Mutating a minibinder against a Vagococcus SCP2 domain-containing protein

The target is an SCP2 domain-containing protein from Vagococcus.

Target sequence: MLEERRKAEMISHELLRYFFTQRTKGIQMSIVFEDNQFVVTVQGEMANSPQDLEDFTWLLSVERDPDLDEYAEGLVGTHHEAEDFALLGIMTDKAEVDFTEGKLTVKLYRAFLFQK

Starting binder: PSEEEIMLMLVRELLRLFIEVQPLVAEDEEDEEGKEEDKEAIEELEELIELIEREFPDLDVSYDPEKGQLNIYNKDAN

This is the structural model for those sequences.
């Protein structure tokens, strides 16, 4: 569980960094730890859809690969580039991105994996 | 370091503390020592919020650990 909390911190920080780079006015985030997963939600107000939103969404949608968790964790945040978002995608099961009426909402899901 | 970089460093520390105080389902009710650690983390979180709001008056930070919500409002963004 402590390792999953560290991953939640890392994922949340990189997602917040994206919202700050888009100069959002109000940022609301939640982190919910459930029995079998955690969910990070970040929402922010901005006047226009980010120009890189489609690329951002595509990179977050990269299929999760639990074998690469340590590799991705060691690299995320080191470059602050589009490749960092693909690393977030490798670490998360699902990404939901919505931009509606000047509000961007991003939701990232990560299931806890227990080896048996 | 720039003012924005300092803000992001403080926000990262805020996230670390916020995650630490998230409700730990069931185990906190059974462990008095865990309860004391949660109180210390909550105090550190509140002190950091006060520091951030003092150093960056345009930021308004609040949290609700029971709902797992952290709110950061930046009046100067745009």
């Amino acid at each position: 569980m402590l390792e999953e909390r560290r991953k939640a911190e890392m994922i949340s920080h990189e997602l917040l960094r994206y919202f700050f780079t888009q100069r959002t006015k109000g940022i609301q985030m939640s982190i919910v730890f459930e029995d079998n997963q955690f969910v990070v939600t970040v929402q922010g107000e901005m006047a226009n859809s980010p120009q890189d939103l489609e690329d951002f969404t595509w990179l977050l949608s990269v299929e999760r690969d639990p074998d690469l968790d340590e590799y991705a964790e060691g690299l995320v945040g080191t470059h602050h580039e589009a490749e960092d978002f693909a690393l977030l995608g490798i670490m998360t099961d699902k990404a939901e991105v919505d931009f509606t009426e000047g509000k961007l909402t991003v939701k990232l899901y990560r299931a806890f994996l227990f080896q048996k | 370091p720039s003012e924005e970089e300092i803000m992001l460093m403080l926000v990262r520390e805020l996230l670390r503390l916020f995650i630490e105080v998230q409700p730990l389902v069931a185990e906190d009710e059974e462990d008095e020592e865990g309860k004391e650690e949660d109180k210390e983390a909550i105090e550190e979180l509140e002190e950091l919020i006060e520091l951030i709001e003092r150093e960056f008056p345009d930021l308004d930070v609040s949290y609700d650990p029971e709902k797992g919500q952290l709110n950061i409002y930046n009046k100067d963004a745009n």

All structures and binding effects here are model predictions, not experimental findings.

The first mutant combines L to F at position 8 with K to I at position 75, and predicted binding stays level. Binder L8, on the first helix, rests against target F20. The phenylalanine keeps that contact, reaches target R17 and makes a backbone hydrogen bond to target H13. In the loop, binder K75 only grazes target K25, and isoleucine finds no steady partner. Neither mutation is kept.

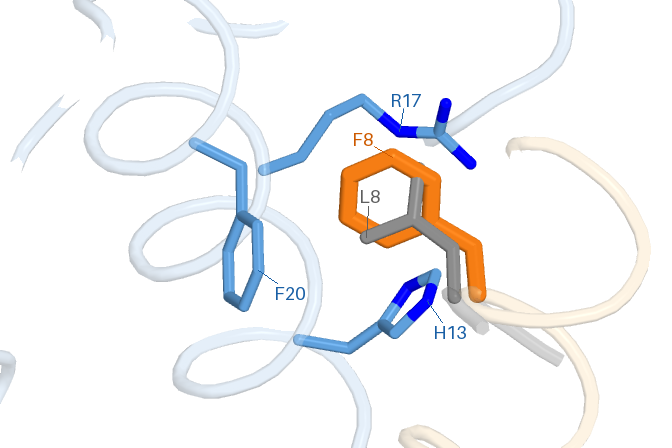
L to F at position 8 near target H13, R17 and F20, with the old side chain in gray, the new one in orange and target residues in blue. Throughout, dashed lines are the polar contacts of just the one model drawn; some don't hold up in repeat predictions, and the text doesn't count them.

Changing R to N at position 12 together with F to R at position 18 is predicted to be detrimental. Binder R12 forms a salt bridge with target E9 and leans on H13, while binder F18 lies against target I31. The mutant cannot be placed on the target with confidence. Losing the charge pair or putting a charge beside I31 could each explain this, so both mutations are dropped.

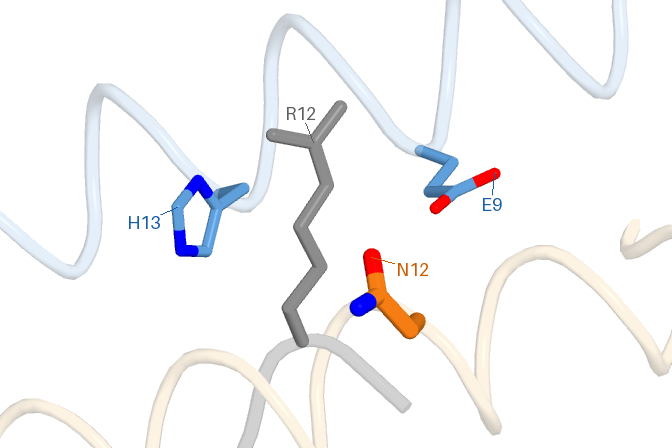
R to N at position 12, overlaid on the earlier design's pose, with target E9 and H13.

The computed effect of E to A at position 20 is neutral. The binder's glutamate hardly meets target R5. With alanine, the backbone hydrogen bonds to that arginine, while binder Q22 loses contact with target F33. The acidic side chain apparently contributes little, and the starting design stays.

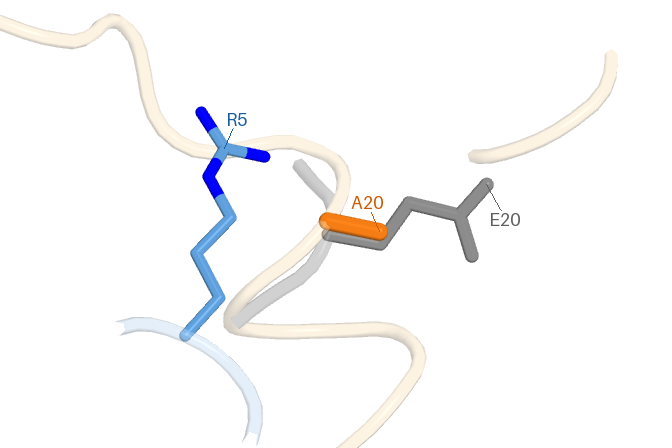
E to A at position 20, with target R5.

Relative to the best design so far, L to K at position 70 is predicted to strongly disfavor complex formation. Binder L70 sits in the second strand, which pairs with a target strand, and its backbone hydrogen bonds to target M29. With lysine, no reliable binding arrangement emerges. Since that bond involves only backbone atoms, I suspect the side chain needs to be hydrophobic to hold the strand in place. Leucine stays.

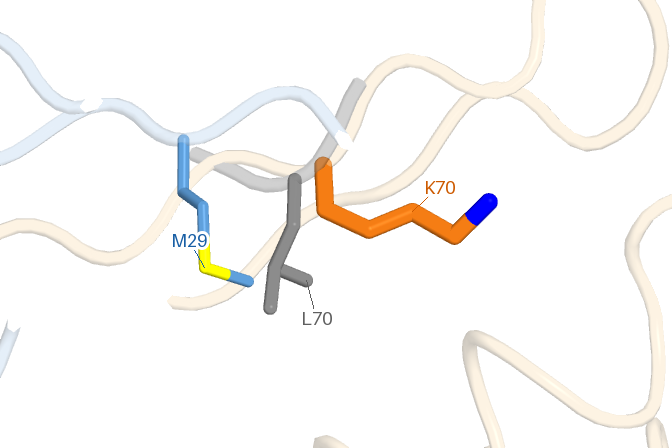
L to K at position 70, with target M29.

With N to V at position 71, the predicted verdict is no change. The binder's asparagine brushes target I27 and Q28. Valine settles against Q28, and binder Q22 gains a backbone hydrogen bond to target R5. Valine generally suits strands, but it brings no clear advantage here and is not kept.

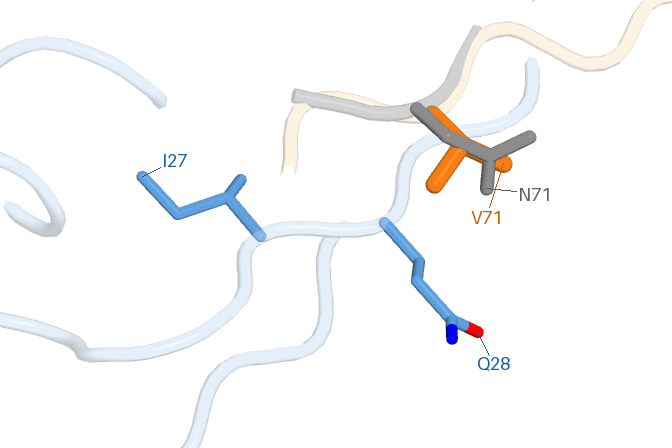
N to V at position 71, with target I27 and Q28.

The mutant with E to D at position 4 is predicted to bind about as well as the best design so far. Binder E4 just skims target F20, and the shorter aspartate has no steady contact. Binder Y73 also slips off target G26. Both contacts look dispensable, and the mutation is set aside.

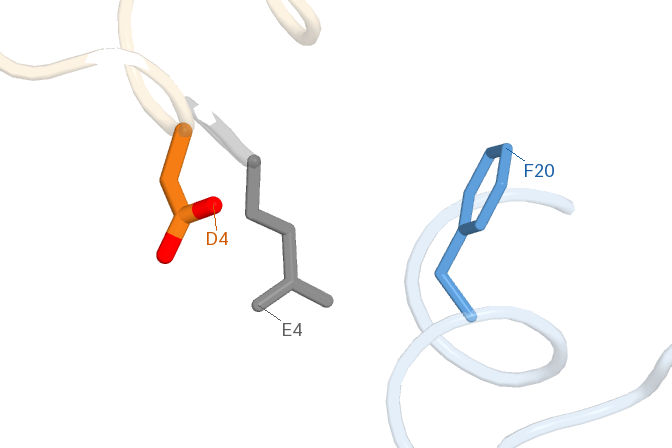
E to D at position 4, with target F20.

Given L to R at position 70, predicted binding drops sharply. Leucine supports a backbone pairing with target M29, whereas the arginine mutant has no dependable modelled complex and is discarded. Two long, positive side chains have now fared alike, which suggests that this site cannot accommodate their charge or length.

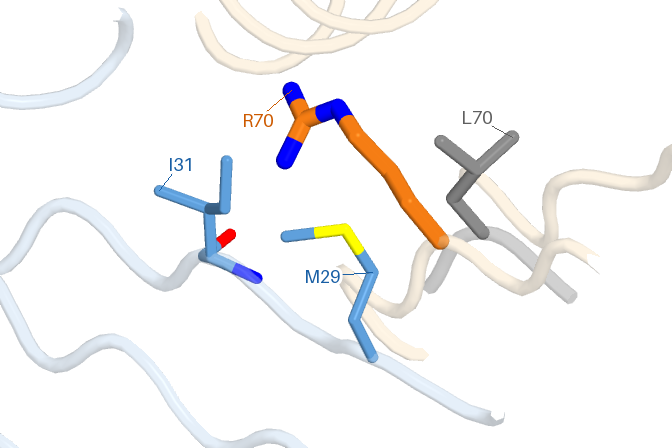
L to R at position 70, overlaid on the earlier design's pose, with target M29 and I31.

As far as predicted binding goes, L to I at position 70 is neutral. The backbone hydrogen bond to target M29 survives, though binder Q22 leaves target F33. Taken with lysine and arginine, this suggests that the position needs a compact hydrophobic side chain, with some freedom in its branching. Leucine remains.

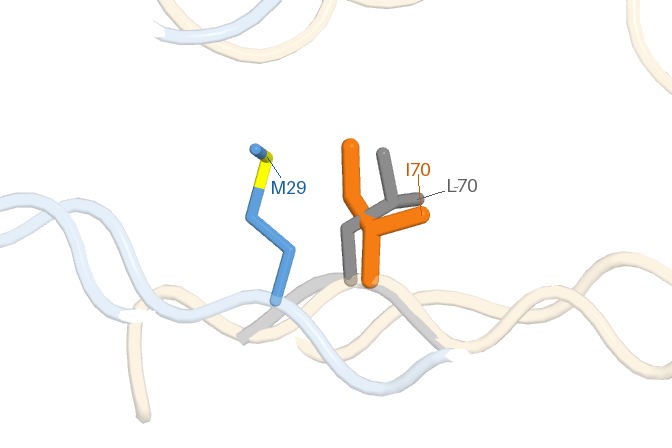
L to I at position 70, with target M29.

The effect of E to K at position 20 on modelled binding is neutral. As with alanine, a marginal contact with target R5 becomes a backbone hydrogen bond. Negative, uncharged and positive residues all perform similarly, so the side chain probably matters little. The starting design is still the best so far.

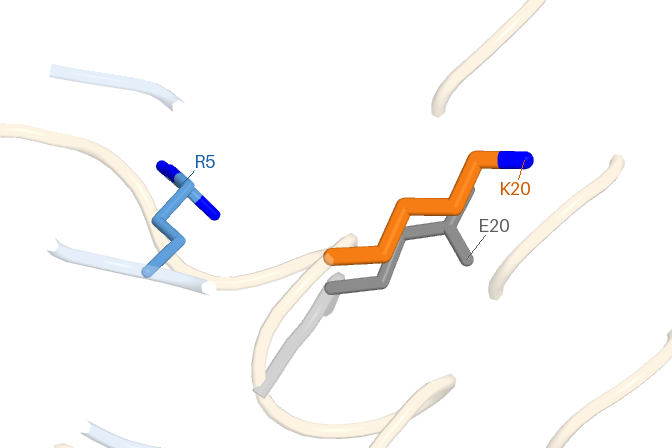
E to K at position 20, with target R5.

Changing V to M at position 11 seems, in the model, to favor complex formation. Binder V11 touches only target F20, while the longer, flexible methionine reaches both F20 and L16. Binder I72 now meets target L16 too, and binder L8 trades its contact with target F20 for a backbone hydrogen bond to H13. Methionine likely fills this hydrophobic patch more completely. It is carried forward.

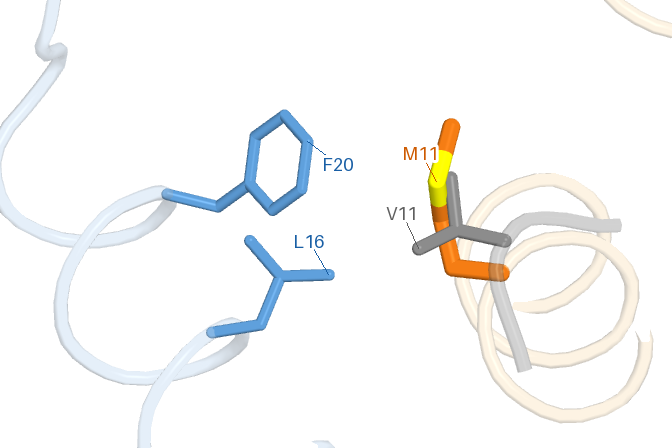
V to M at position 11, with target L16 and F20.

If L to H at position 15 is introduced, the predicted verdict is severe impairment. Binder L15 nestles among target S12, H13 and M29. Histidine keeps H13 and M29, reaches E9 and hydrogen bonds to S12. However, binder M11 loses target L16, and binder L8 loses target H13 and R17. A polar ring probably fits poorly here and disturbs the helix's seating, despite its new hydrogen bond. Leucine stays.

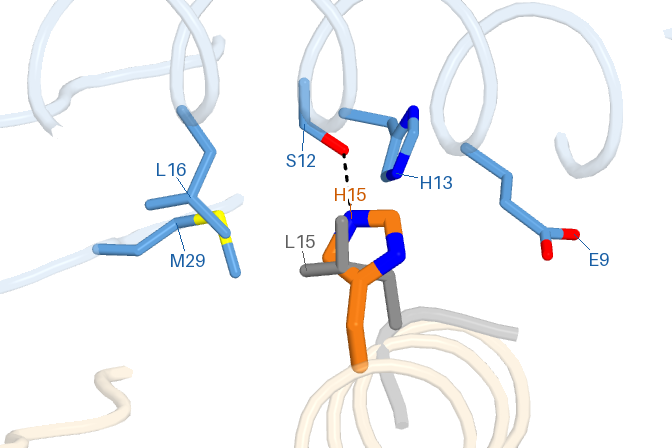
L to H at position 15, with target E9, S12, H13, L16 and M29.

Versus the best design so far, the mutant with A to I at position 77 is predicted to be the stronger binder. Alanine in this binder loop contacts only target K25, while isoleucine also reaches R23, plausibly lying along the nonpolar stems of those basic side chains. Elsewhere, binder F18 gains target M29 and binder I19 gains a backbone hydrogen bond to target R5, although binder N71 loses its bond to target Q28. I77 is carried forward alongside M11.

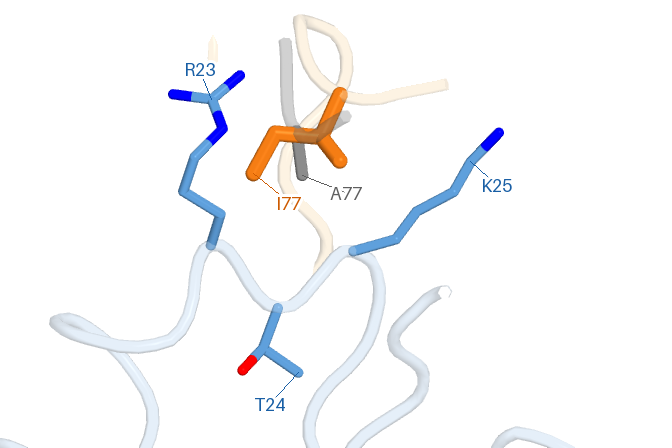
A to I at position 77, with target R23, T24 and K25.

Given I to V at position 19, predicted binding holds level. Binder I19 sits among target R5, A8, E9, I31 and F33. Valine gives up I31 and the backbone bond to R5 but retains the other packing. The site appears to tolerate a slightly smaller hydrophobic residue, though with no gain, so isoleucine stays.

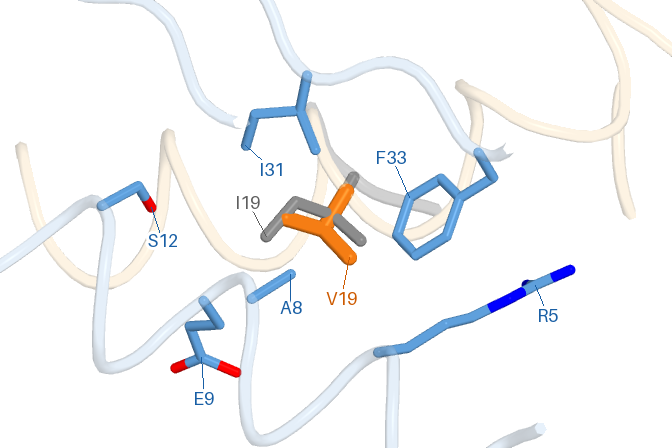
I to V at position 19, with target R5, A8, E9, S12, I31 and F33.

For predicted binding, I to Y at position 19 is detrimental. Tyrosine keeps most of isoleucine's neighbors, extends to target S12 and M29, and hydrogen bonds to S12 and the backbone of A8. Meanwhile binder Q22 loses target F33, and binder Q69 loses target Q28. The contacts alone do not explain the decline, but the ring may be too bulky for a space that suits isoleucine and valine. It is not kept.

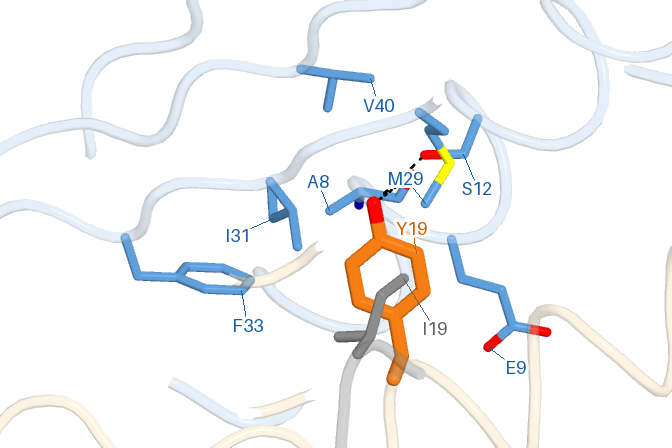
I to Y at position 19, with target A8, E9, S12, M29, I31 and F33.

The predicted effect of I to T at position 42 is neutral. This position is on the binder's second helix, and neither residue makes steady contact with the target. Binder I19 loses its bond to target R5 and binder Q22 leaves target F33, at no evident cost. The mutation is left out.

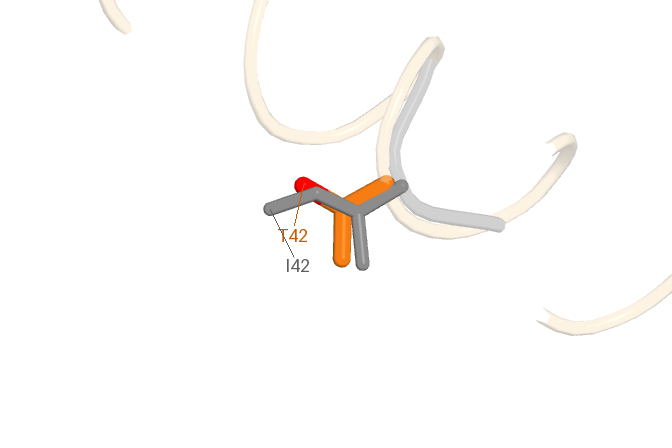
I to T at position 42, with no target residue close enough to be drawn.

Changing V to I at position 25 seems to leave modelled complex formation unaffected. Binder V25 only just reaches target D35, whereas isoleucine lies against F33, E34 and D35. Binder F18 loses target M29 at the same time. Extra hydrophobic bulk may earn little on this partly acidic edge, and valine remains.

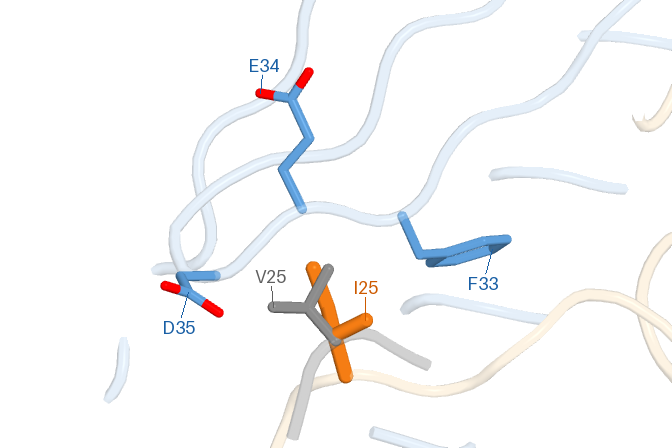
V to I at position 25, with target F33, E34 and D35.

With M to L at position 7, the computed verdict is no change. Both binder side chains rest on target F20, so one medium-sized hydrophobic residue apparently serves as well as the other. The best design so far still carries just M11 and I77 as changes.

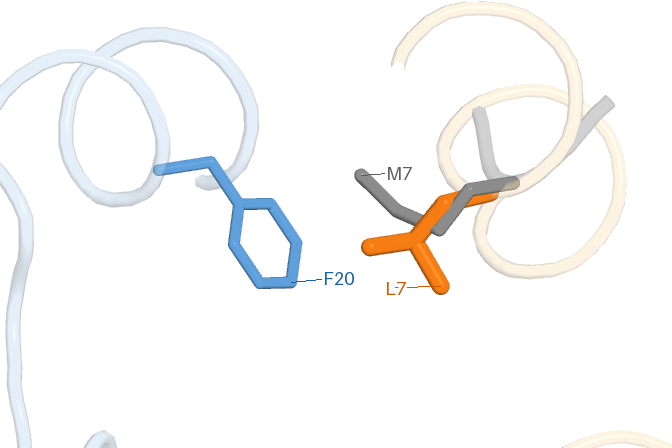
M to L at position 7, with target F20.

The mutant combining M to K at position 7 and P to I at position 23 is probably the stronger binder, according to the model. Binder K7 still lies on target F20, presumably through its nonpolar stem. Binder P23 scarcely meets target F33, while isoleucine contacts both F33 and R5. Binder Q22 swaps its contact with target F33 for a hydrogen bond to the backbone of I31, and binder I19 lets go of target R5. Replacing proline could help both packing and helix geometry, but neither mutation is tested alone, so the credit belongs to the pair. Both are carried forward.

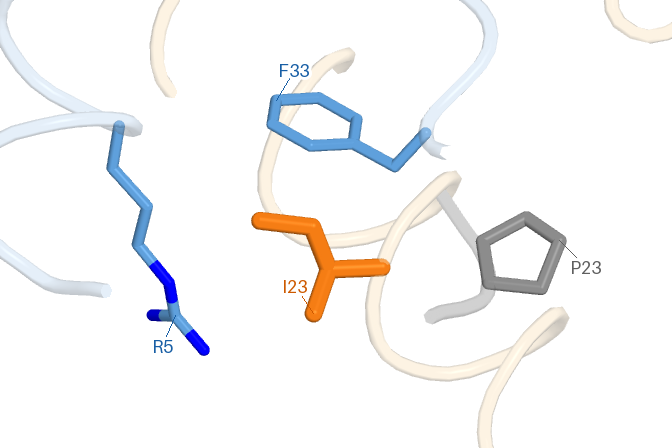
P to I at position 23, with target R5 and F33.

Given R to K at position 12 together with Y to K at position 73, predicted binding drops. Binder K12 still touches target H13 but, despite its positive charge, loses arginine's salt bridge with E9. Binder Y73 lies against target K25, whereas lysine only brushes K25 and G26 and brings like charges together. Either change could be responsible, and neither is kept.

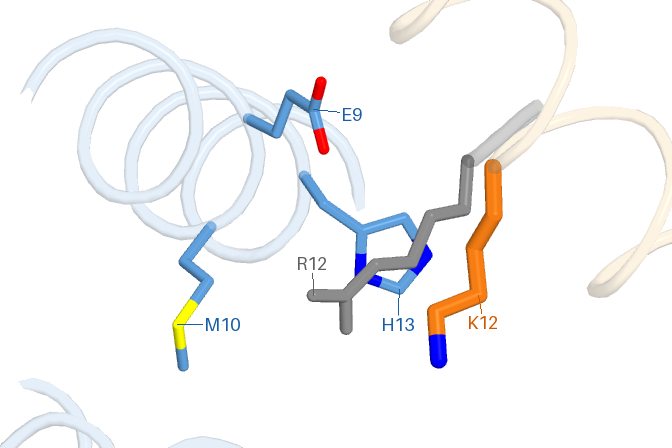
R to K at position 12, with target E9, M10 and H13.

The best design overall carries M to K at position 7, V to M at position 11, P to I at position 23 and A to I at position 77. It is predicted to bind far better than the start, with a confidently modelled interface.

Final binder: PSEEEIKLMLMRELLRLFIEVQILVAEDEEDEEGKEEDKEAIEELEELIELIEREFPDLDVSYDPEKGQLNIYNKDIN

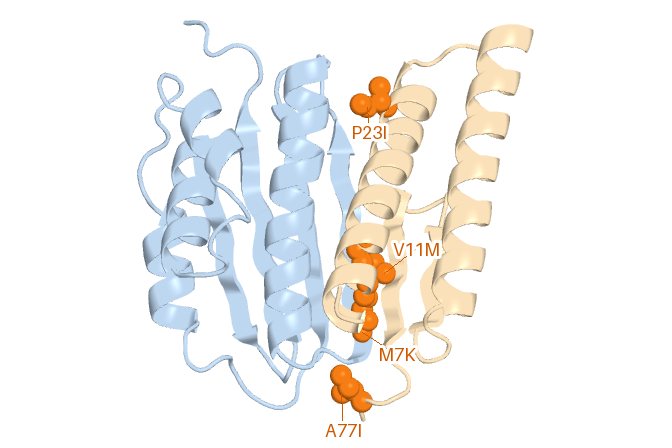
The final complex, with the target in pale blue, the binder in pale orange and side chains that differ from the start as orange spheres.

For this target, the predictions favor a helix with a hydrophobic face beside a strand whose backbone, at binder positions 70, 72 and 74, pairs with target M29, I27 and K25. Along the helix, they favor methionine at 11 to cover target L16 and F20, leucine at 15 against target S12, H13 and M29, and isoleucine or valine at 19 near target A8 and F33. Position 70 suits leucine or isoleucine, and isoleucine at 77 extends the interface to target R23 through K25.

Evidence from paired mutations is less certain, but it supports binder I23 together with K7, and keeping binder R12 opposite target E9, F18 on target I31 and Y73 on target K25. Binder positions 4, 20, 25, 42 and 71 tolerate the changes tried. The predictions argue against lysine or arginine at 70, histidine at 15 and tyrosine at 19, even though those last two add hydrogen bonds.